Side-chain choices in a nanobody against a nucleotidyl transferase domain protein

A phenylalanine set in a loop, just ahead of a helix rich in leucine and valine, is the landmark of this site. The target is a polymerase nucleotidyl transferase domain-containing protein from Hyphomicrobiales, and the binder is a nanobody.

Target sequence: MRRDELIEGILAEADAIRALGATALYIFGSRARDEARDDSDLDAYVDVAPERFGLVELVRLEDLLKSALQIEVQLSTRDALHPRLRARIEREAVRVL

Starting nanobody: QLQLVESGGGLVQAGGSLRLSCTASGFTNIMGWFRQGPGKEREFVASIWRSGRYIYYADSVKGRFTISRDNAKNTLYLQMNSLKSEDTAVYYCATHAYDTDDEDASGGEVYWGKGTRVTVSS

This is the structural model for those sequences.
Amino acid sequence: MRRDELIEGILAEADAIRALGATALYIFGSRARDEARDDSDLDAYVDVAPERFGLVELVRLEDLLKSALQIEVQLSTRDALHPRLRARIEREAVRVL
Amino acid sequence: QLQLVESGGGLVQAGGSLRLSCTASGFTNIMGWFRQGPGKEREFVASIWRSGRYIYYADSVKGRFTISRDNAKNTLYLQMNSLKSEDTAVYYCATHAYDTDDEDASGGEVYWGKGTRVTVSS
């Protein structure tokens, strides 16, 4: 799946993503660079409204994206990005929502 | 692979207390407890962010259970007070985590412990 198709697929679910408590969604890694193999995972992270976003919402959001895009998704929150990797990931990330 | 090891389950009289622990082998952000009672679907109990600032409880346990964590020890706790027979269940630790090891970069999944059994007798 090309990056533009991937972004369109995510945007088609924007209302559902926001309903789960995400306030922004970013993609990174090989798919954000449009360099992915067909079997590559989608790497993504979200900003969330933490007063309404817990572990249940994270699981549901990951499942939503996997189902909508029909690819494996590695979803994290910004705060869960490993501290040593966060700056690099944030620098390369592409905001979709 | 991230591993979660629960402990602290057992048999306790109604009205009693029990403390569950769960130790993670790696970095975790959001951790929580789920439980599955006899003949029931698994249900949410409580979750806590790594910062400790945002905590969620199921309505059935509010005021009786307290979730906490010690990030230096990678350990999650559930203090269960005023236990009732309906709290009888297998309690599962869960977390969302990612793997910083390049060899297994499939992180971003929810990991589950094997569970610890809690039986509340009248």
């Amino acid at each position: 799946m090309r990056r533009d198709e991937l972004i369109e697929g995510i945007l088609a679910e924007a209302d559902a993503i926001r309903a789960l408590g995400a306030t922004a969604l970013y993609i990174f890694g090989s798919r954000a660079r449009d360099e992915a193999r067909d079997d590559s995972d989608l790497d993504a992270y979200v900003d969330v409204a933490p007063e309404r976003f817990g572990l249940v919402e994270l699981v549901r959001l990951e499942d939503l994206l996997k189902s909508a895009l029909q690819i494996e998704v590695q979803l994290s929150t910004r705060d869960a990005l490993h501290p040593r990797l966060r700056a690099r990931i944030e620098r390369e990330a592409v905001r979709v929502l | 692979q991230l591993q979660l090891v629960e402990s602290g389950g057992g048999l306790v009289q109604a009205g009693g207390s029990l403390r569950l622990s769960c130790t993670a082998s790696g970095f975790t952000n959001i951790m929580g407890w789920f439980r599955q009672g006899p003949g029931k679907e698994r249900e949410f109990v409580a979750s806590i962010w790594r910062s400790g600032r945002y905590i969620y409880y199921a309505d059935s346990v509010k005021g009786r259970f307290t979730i906490s964590r010690d990030n230096a020890k990678n350990t999650l706790y559930l203090q269960m007070n005023s236990l009732k027979s309906e709290d009888t269940a297998v309690y599962y630790c869960a977390t969302h985590a990612y793997d910083t090891d390049d060899e297994d970069a499939s992180g971003g999944e929810v990991y589950w412990g094997k569970g610890t059994r809690v039986t509340v007798s009248s």

All structures and binding effects here are computed rather than measured, so they may be mistaken. Each step mutates the current lead, the best nanobody so far, and ranks the variant against it. Numbering runs sequentially along each chain and follows no antibody scheme.

Problem 1. Would the serine 106 to valine variant bind the target less well than the starting nanobody?

Solution. No, it is predicted to bind better, and it becomes the current lead. The starting nanobody cannot be placed reliably on the target. In the variant, Val106 rests against target Phe28, Leu85 and Ile89 and forms a backbone hydrogen bond with target His82. This greasy patch probably suits valine better than a small polar serine.

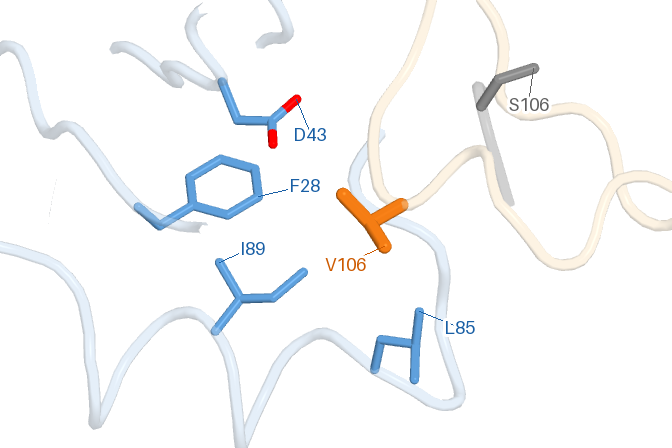
Serine 106 to valine near target Phe28, Leu85 and Ile89, with the old binder laid onto the new pose, the old side chain gray, the new one orange and target residues blue. Dashes in these pictures mark polar contacts in a single prediction; the discussion ignores those that don't recur across predictions.

Problem 2. Would alanine 105 to tyrosine, together with valine 110 to isoleucine, tighten or loosen the grip on the target?

Solution. Tighten it, by prediction, and both mutations carry forward. Val110 touches target Val59, while the longer isoleucine also reaches Leu58. Ala105 grazes target His82, and tyrosine finds no steady partner. The added helix packing is a plausible cause, but neither mutation is tested alone.

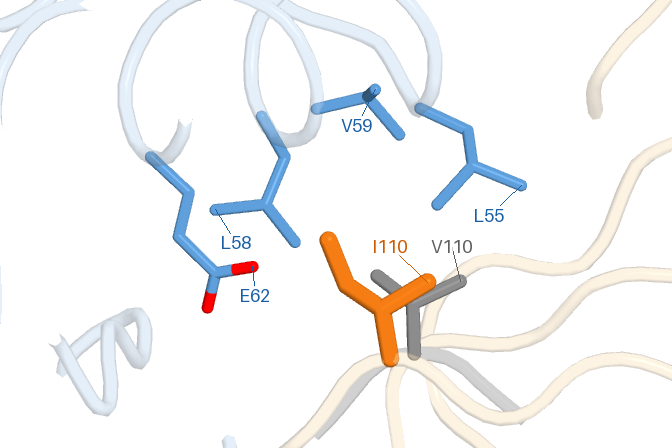
Valine 110 to isoleucine, beside target Leu55, Leu58 and Val59.

Problem 3. What does tyrosine 56 to asparagine do to the strength of the complex?

Solution. It weakens the modelled complex, so the lead stands. Tyr56 hydrogen bonds to the backbone of target Pro50 and Glu51 and lies against Glu51, Phe53 and Gly54. Asparagine only brushes this loop, apparently too short to use its polar groups there.

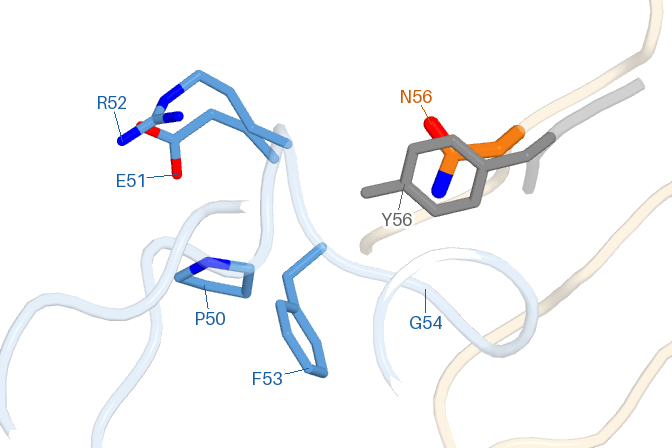
Tyrosine 56 to asparagine, with the target loop from Pro50 to Gly54.

Problem 4. Would the tryptophan 49 to valine variant bind less well than the current lead?

Solution. Yes, far less well in the prediction, and it is dropped. Trp49 nestles against target Val48, Pro50 and Phe53 and hydrogen bonds to the Phe53 backbone. Valine has neither the broad ring nor its donor NH, and the variant has no dependable placement on the target.

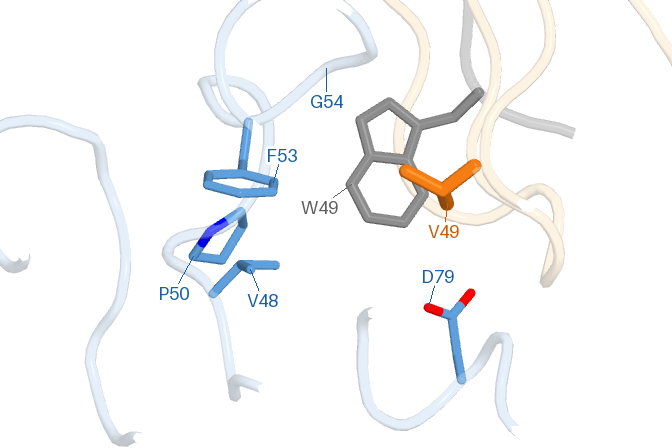
Tryptophan 49 to valine, with target Val48, Pro50 and Phe53.

Problem 5. Would tryptophan 49 to methionine tighten or loosen the grip?

Solution. It is expected to loosen it greatly, so tryptophan stays. The ring's contacts with target Val48, Pro50 and Phe53 again give way to an uncertain placement. A longer, flexible hydrophobic chain seems no substitute for a flat ring that can hydrogen bond.

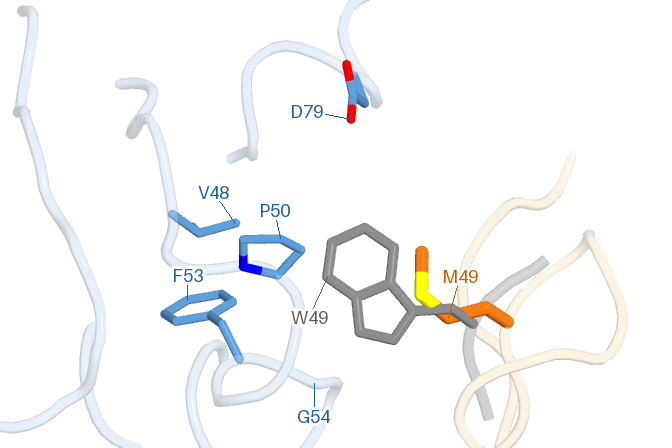
Tryptophan 49 to methionine, with target Val48, Pro50 and Phe53.

Problem 6. What does glycine 108 to tyrosine do to the strength of the complex?

Solution. It lowers the computed strength, and glycine is kept. The backbone hydrogen bond moves from target Ser76 to Gln74, while tyrosine meets target Ser76 and Leu81 and bonds to the His82 backbone. Despite other gains, binder His96 loses its packing with target Thr77 and Ala80, and binder Val106 loses its backbone bond to target His82. The bulky ring may make its contacts at its neighbours' expense.

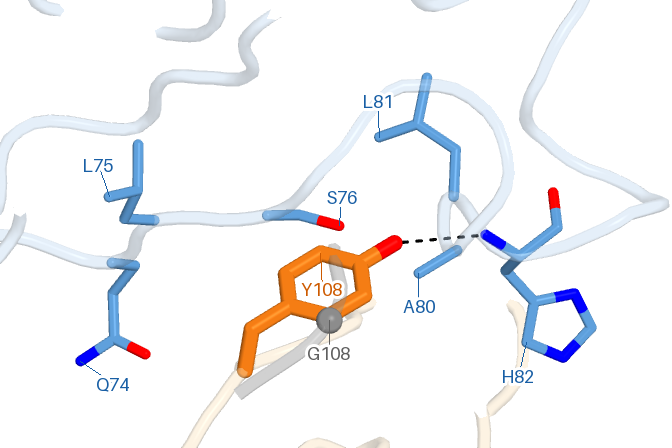
Glycine 108 to tyrosine, among target Gln74, Ser76, Leu81 and His82.

Problem 7. Would the asparagine 29 to leucine variant bind less well than the current lead?

Solution. No, it is predicted to bind far better and takes the lead. Asparagine hardly reaches target Thr77 and Asp79, whereas leucine settles against Asp79 and Ala80. Binder Ile30 shifts from target Gly54 to Phe53, and binder Asp99 gains a backbone hydrogen bond to target His82. Snugger nonpolar packing and these shifts seem to outweigh lost contacts with target Leu85 and Ser76.

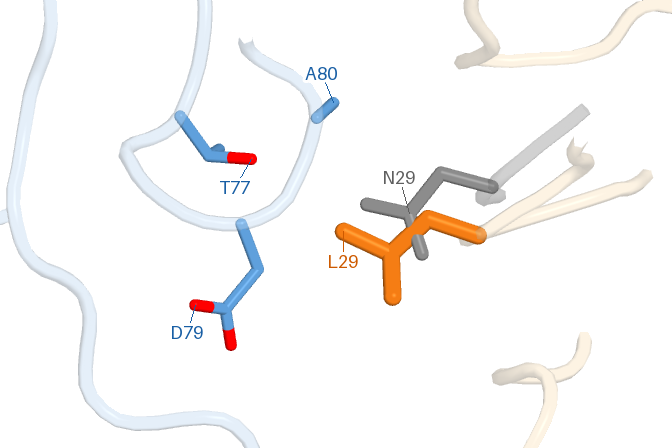
Asparagine 29 to leucine, beside target Thr77, Asp79 and Ala80.

Problem 8. Would tryptophan 49 to phenylalanine tighten or loosen the grip?

Solution. The modelled grip loosens sharply, and the lead is unchanged. Phenylalanine still touches target Pro50 and Phe53 but misses Val48 and cannot bond to the Phe53 backbone. Binder Ile30, Ser47 and Glu103 lose contacts too. Tryptophan's size and ring NH probably matter beyond its being aromatic.

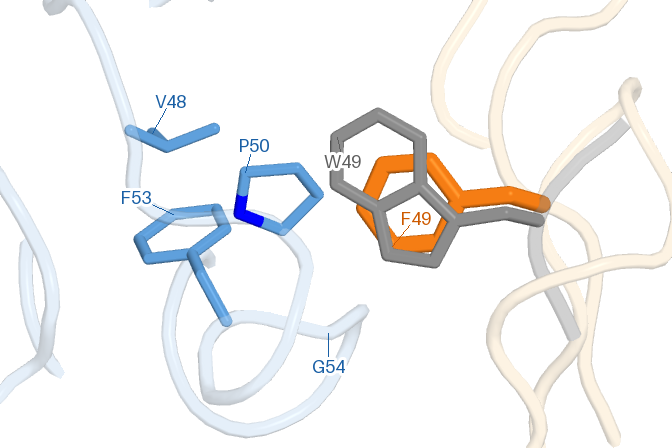
Tryptophan 49 to phenylalanine, with target Val48, Pro50 and Phe53.

Problem 9. What does histidine 96 to isoleucine do to the strength of the complex?

Solution. It is predicted to weaken it severely and is set aside. His96 fits among target Leu58, Ser76, Thr77 and Ala80, hydrogen bonding to both the side chain and backbone of Thr77. Isoleucine keeps the other packing but loses Thr77 altogether, which suggests that this spot needs a polar group.

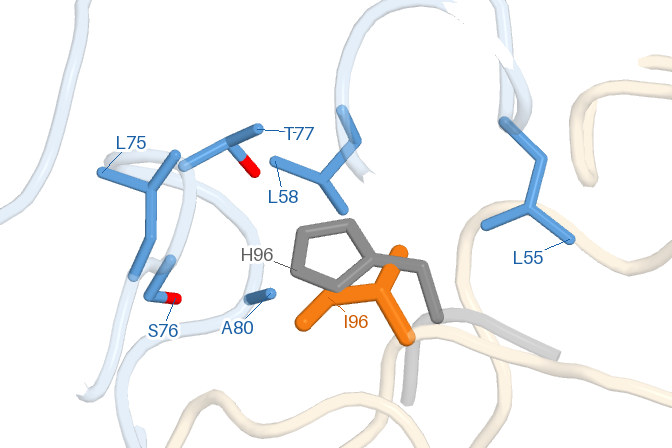
Histidine 96 to isoleucine, among target Leu58, Ser76, Thr77 and Ala80.

Problem 10. Would a variant with phenylalanine 27 to leucine and threonine 100 to glutamine bind less well than the current lead?

Solution. Yes, its computed binding is far poorer, and neither mutation is kept. Position 27 loses a faint touch on target Asp79, while position 100 trades a graze of target His82 for a backbone hydrogen bond to Arg84. Contacts with target Leu85 and Ser76 return, but binder Ile30 leaves target Phe53, binder Asp99 loses its bond to His82, and binder Glu103 stops packing against Arg84. Those losses may be the cause, though the blame cannot be divided between the mutations.

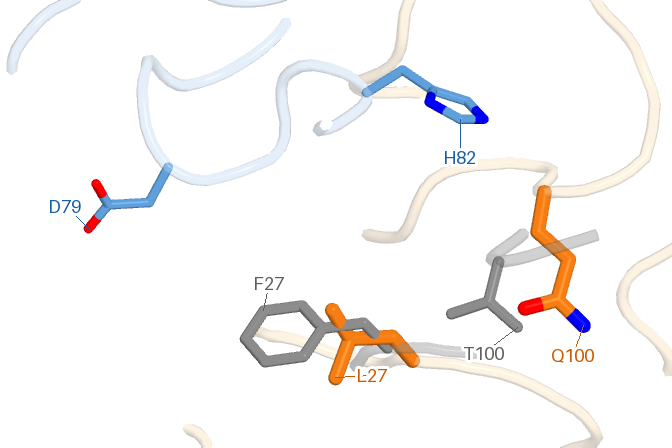
Threonine 100 to glutamine and phenylalanine 27 to leucine, with target Asp79 and His82.

Problem 11. Would alanine 94 to tyrosine, with isoleucine 110 to leucine, tighten or loosen the grip?

Solution. Loosen it greatly, by prediction, so both are dropped. Ala94 scarcely meets target Leu55, while tyrosine presses on Leu55 and Val59. Position 110 keeps target Leu58 but gives up Val59, and binder Ile30 and Ser47 lose contacts nearby. The large ring may crowd the helix, but the leucine could also be responsible.

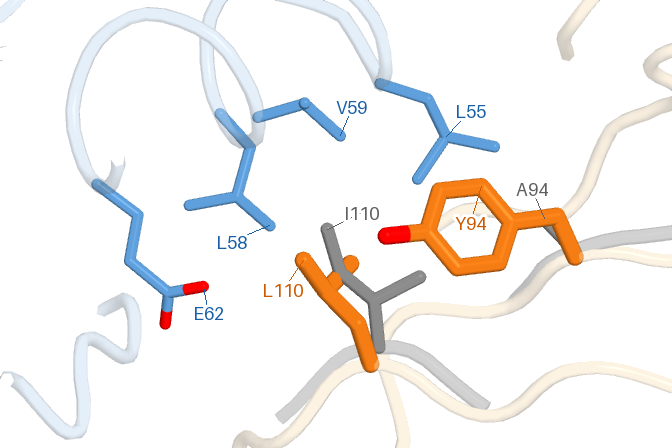
Isoleucine 110 to leucine and alanine 94 to tyrosine, beside target Leu55, Leu58 and Val59.

Problem 12. What does tyrosine 54 to proline do to the strength of the complex?

Solution. It weakens the predicted complex, and tyrosine remains. Binder Tyr54 covers target Pro50 and Glu51, while proline reaches only Pro50. Lost surface is a likely reason, and proline may also strain the binder's loop.

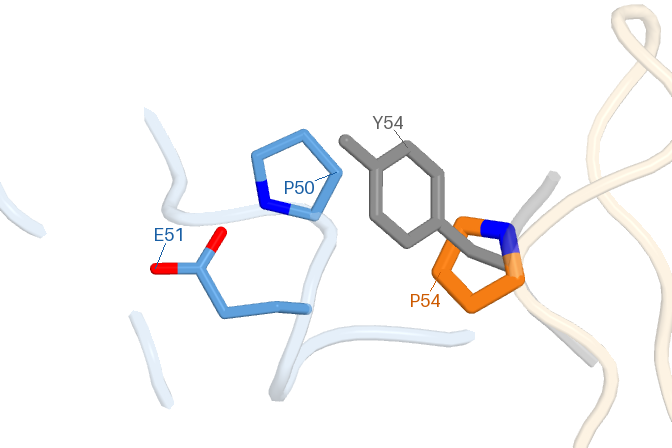
Tyrosine 54 to proline, next to target Pro50 and Glu51.

Problem 13. Would the alanine 97 to glycine variant bind less well than the current lead?

Solution. No, it is expected to bind better and becomes the lead. Both residues only skim target Ala80, so direct contact does not explain the gain. Binder Thr100 acquires a backbone hydrogen bond to target His82, perhaps because glycine lets the loop settle differently.

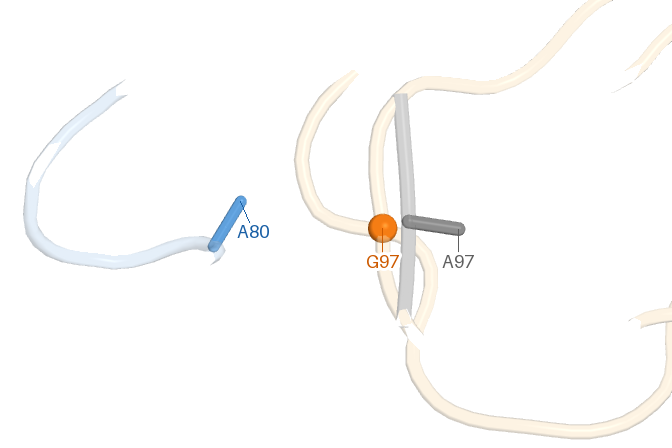
Alanine 97 to glycine, near target Ala80.

Problem 14. Would leucine 29 to phenylalanine, with tyrosine 105 to proline, tighten or loosen the grip?

Solution. The computed grip loosens, and the lead holds. Leu29 now touches just target Asp79, and phenylalanine adds Ala80. Position 105 stays at the fringe of target His82 and Leu85. However, binder Thr100 loses its bond to target His82, binder Glu103 its salt bridge to target Arg84, and binder Ile110 its contact with target Leu55. Either mutation could be behind these losses.

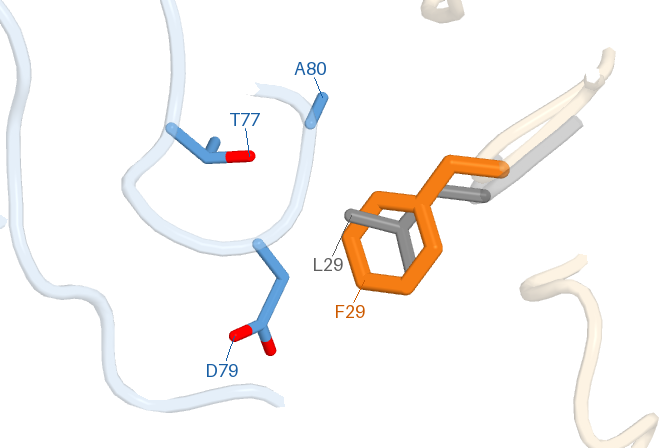
Leucine 29 to phenylalanine, beside target Thr77, Asp79 and Ala80.

Problem 15. What does histidine 96 to asparagine do to the strength of the complex?

Solution. Nothing notable is predicted, so histidine stays. Asparagine gives up much of the ring's packing and its backbone bond, yet still touches target Leu58 and hydrogen bonds to the Thr77 side chain. Set beside the isoleucine result, this hints that the polar link matters more than bulk, although new packing by binder Leu29, Ile30 and Tyr98 may compensate.

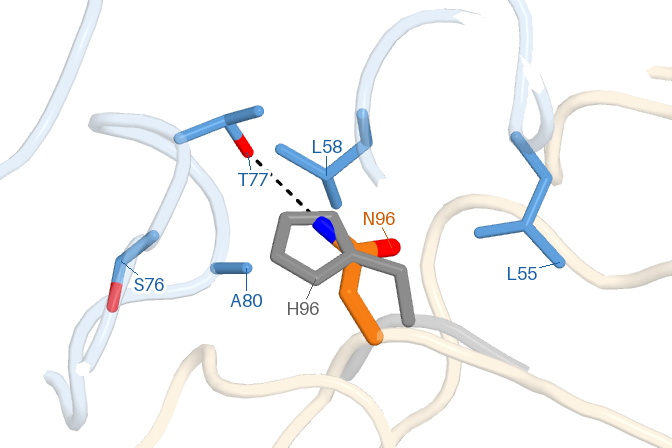
Histidine 96 to asparagine, among target Leu58, Ser76, Thr77 and Ala80.

Problem 16. Would a variant with serine 47 to glutamate and tyrosine 105 to valine bind less well than the current lead?

Solution. No, about as well in the model, and the lead is retained. Glutamate keeps serine's hydrogen bond to the target Leu55 backbone, but packs against Gly54 instead of Leu55 and nears the like charge of target Glu57. Position 105 remains marginal. New packing by binder Ile30, Phe34 and Tyr98 may offset contacts lost by binder Tyr56.

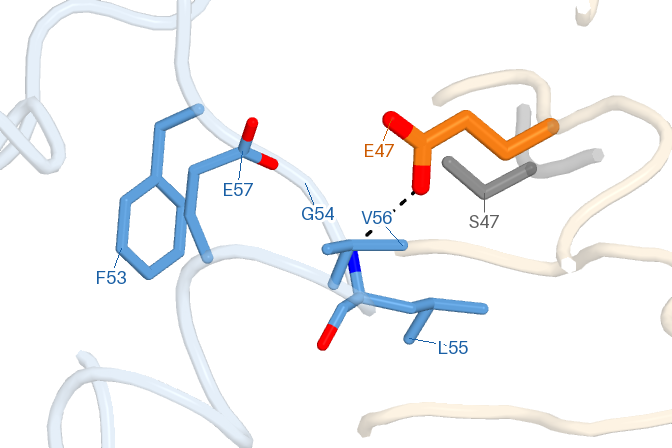
Serine 47 to glutamate, with target Gly54, Leu55 and Glu57.

Problem 17. Would glutamate 103 to proline tighten or loosen the grip?

Solution. Likely neither, as predicted binding is about the same, and glutamate stays. Proline still leans on target Arg84, though the salt bridge goes, as does the bond from binder Thr100 to target His82. The charge pair seems dispensable, as salt bridges open to water often are.

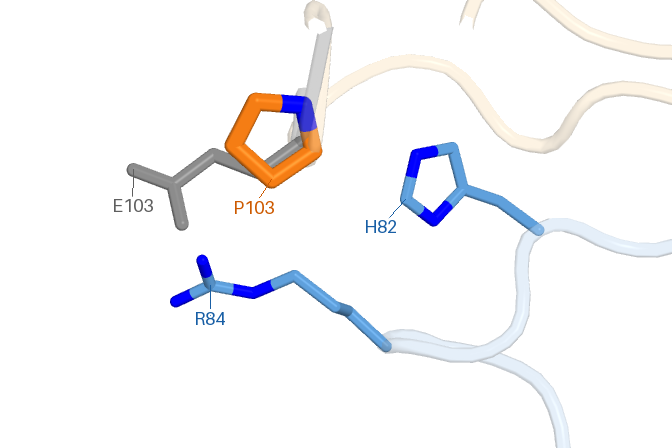
Glutamate 103 to proline, near target His82 and Arg84.

Problem 18. What do tyrosine 105 to proline and valine 106 to leucine do to the strength of the complex?

Solution. They leave the computed strength about level and are not adopted. Leucine keeps target Phe28 and adds Gln74, but loses valine's contact with Ile89 and backbone bond with His82. Position 105 has little contact either way. The patch appears to accept another aliphatic residue, at least in this pairing.

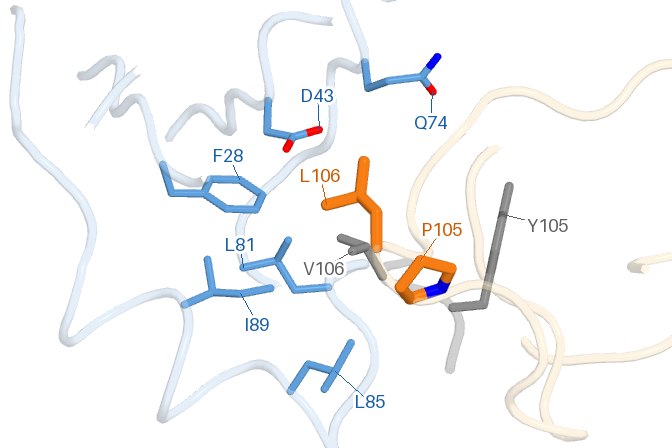
Valine 106 to leucine and tyrosine 105 to proline, with target Phe28, Gln74, Leu85 and Ile89.

Problem 19. Would the tyrosine 98 to asparagine variant bind less well than the current lead?

Solution. Yes, weaker binding is predicted, and tyrosine is kept. Its ring spreads over target Ala80, His82 and Pro83. Asparagine offers only a hydrogen bond to the Ala80 backbone, and binder Ser47 loses its bond to target Leu55. The new polar contact apparently cannot repay the lost packing.

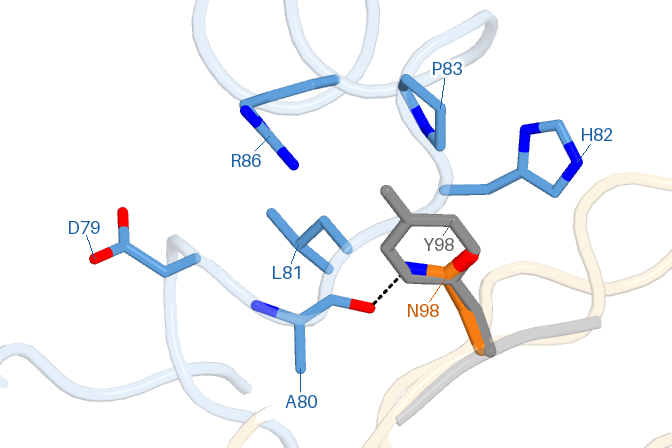
Tyrosine 98 to asparagine, beside target Ala80, His82 and Pro83.

The best design of the series is the lead from step 13. It combines asparagine 29 to leucine, alanine 97 to glycine, alanine 105 to tyrosine, serine 106 to valine and valine 110 to isoleucine. It ranks far above the start and has a confidently predicted interface.

Its sequence: QLQLVESGGGLVQAGGSLRLSCTASGFTLIMGWFRQGPGKEREFVASIWRSGRYIYYADSVKGRFTISRDNAKNTLYLQMNSLKSEDTAVYYCATHGYDTDDEDYVGGEIYWGKGTRVTVSS

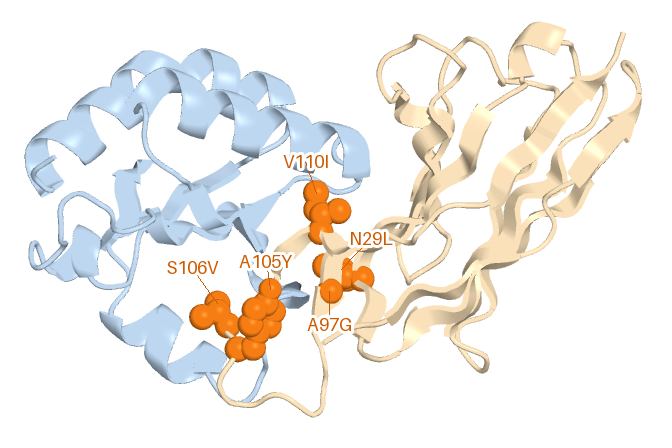
The whole final complex, with the target pale blue, the binder pale orange and side chains that differ from the start as orange spheres.

The predictions favor aromatic binder residues around the target loop from Pro50 to Gly54: tryptophan at 49 above all, with tyrosines at 54 and 56. Along the target helix bearing Leu55, Val56, Leu58 and Val59, the best design presents hydrophobic Ile30, Phe34, Phe44 and Ile110. Binder position 96 does best with a hydrogen-bonding partner for target Thr77, either histidine or asparagine. The predictions also favor leucine at 29 against target Asp79, glycine at 97, tyrosine at 98 over target His82 and Pro83, and an aliphatic residue such as valine at 106 against target Phe28. Binder positions 103 and 105 appear more forgiving.

They disfavor shrinking the binder's rings at 49, 54, 56 and 98, putting nonpolar isoleucine at 96, and replacing glycine 108 with a bulky tyrosine. On this target, added contacts can come with weaker predicted binding when they disturb those already in place.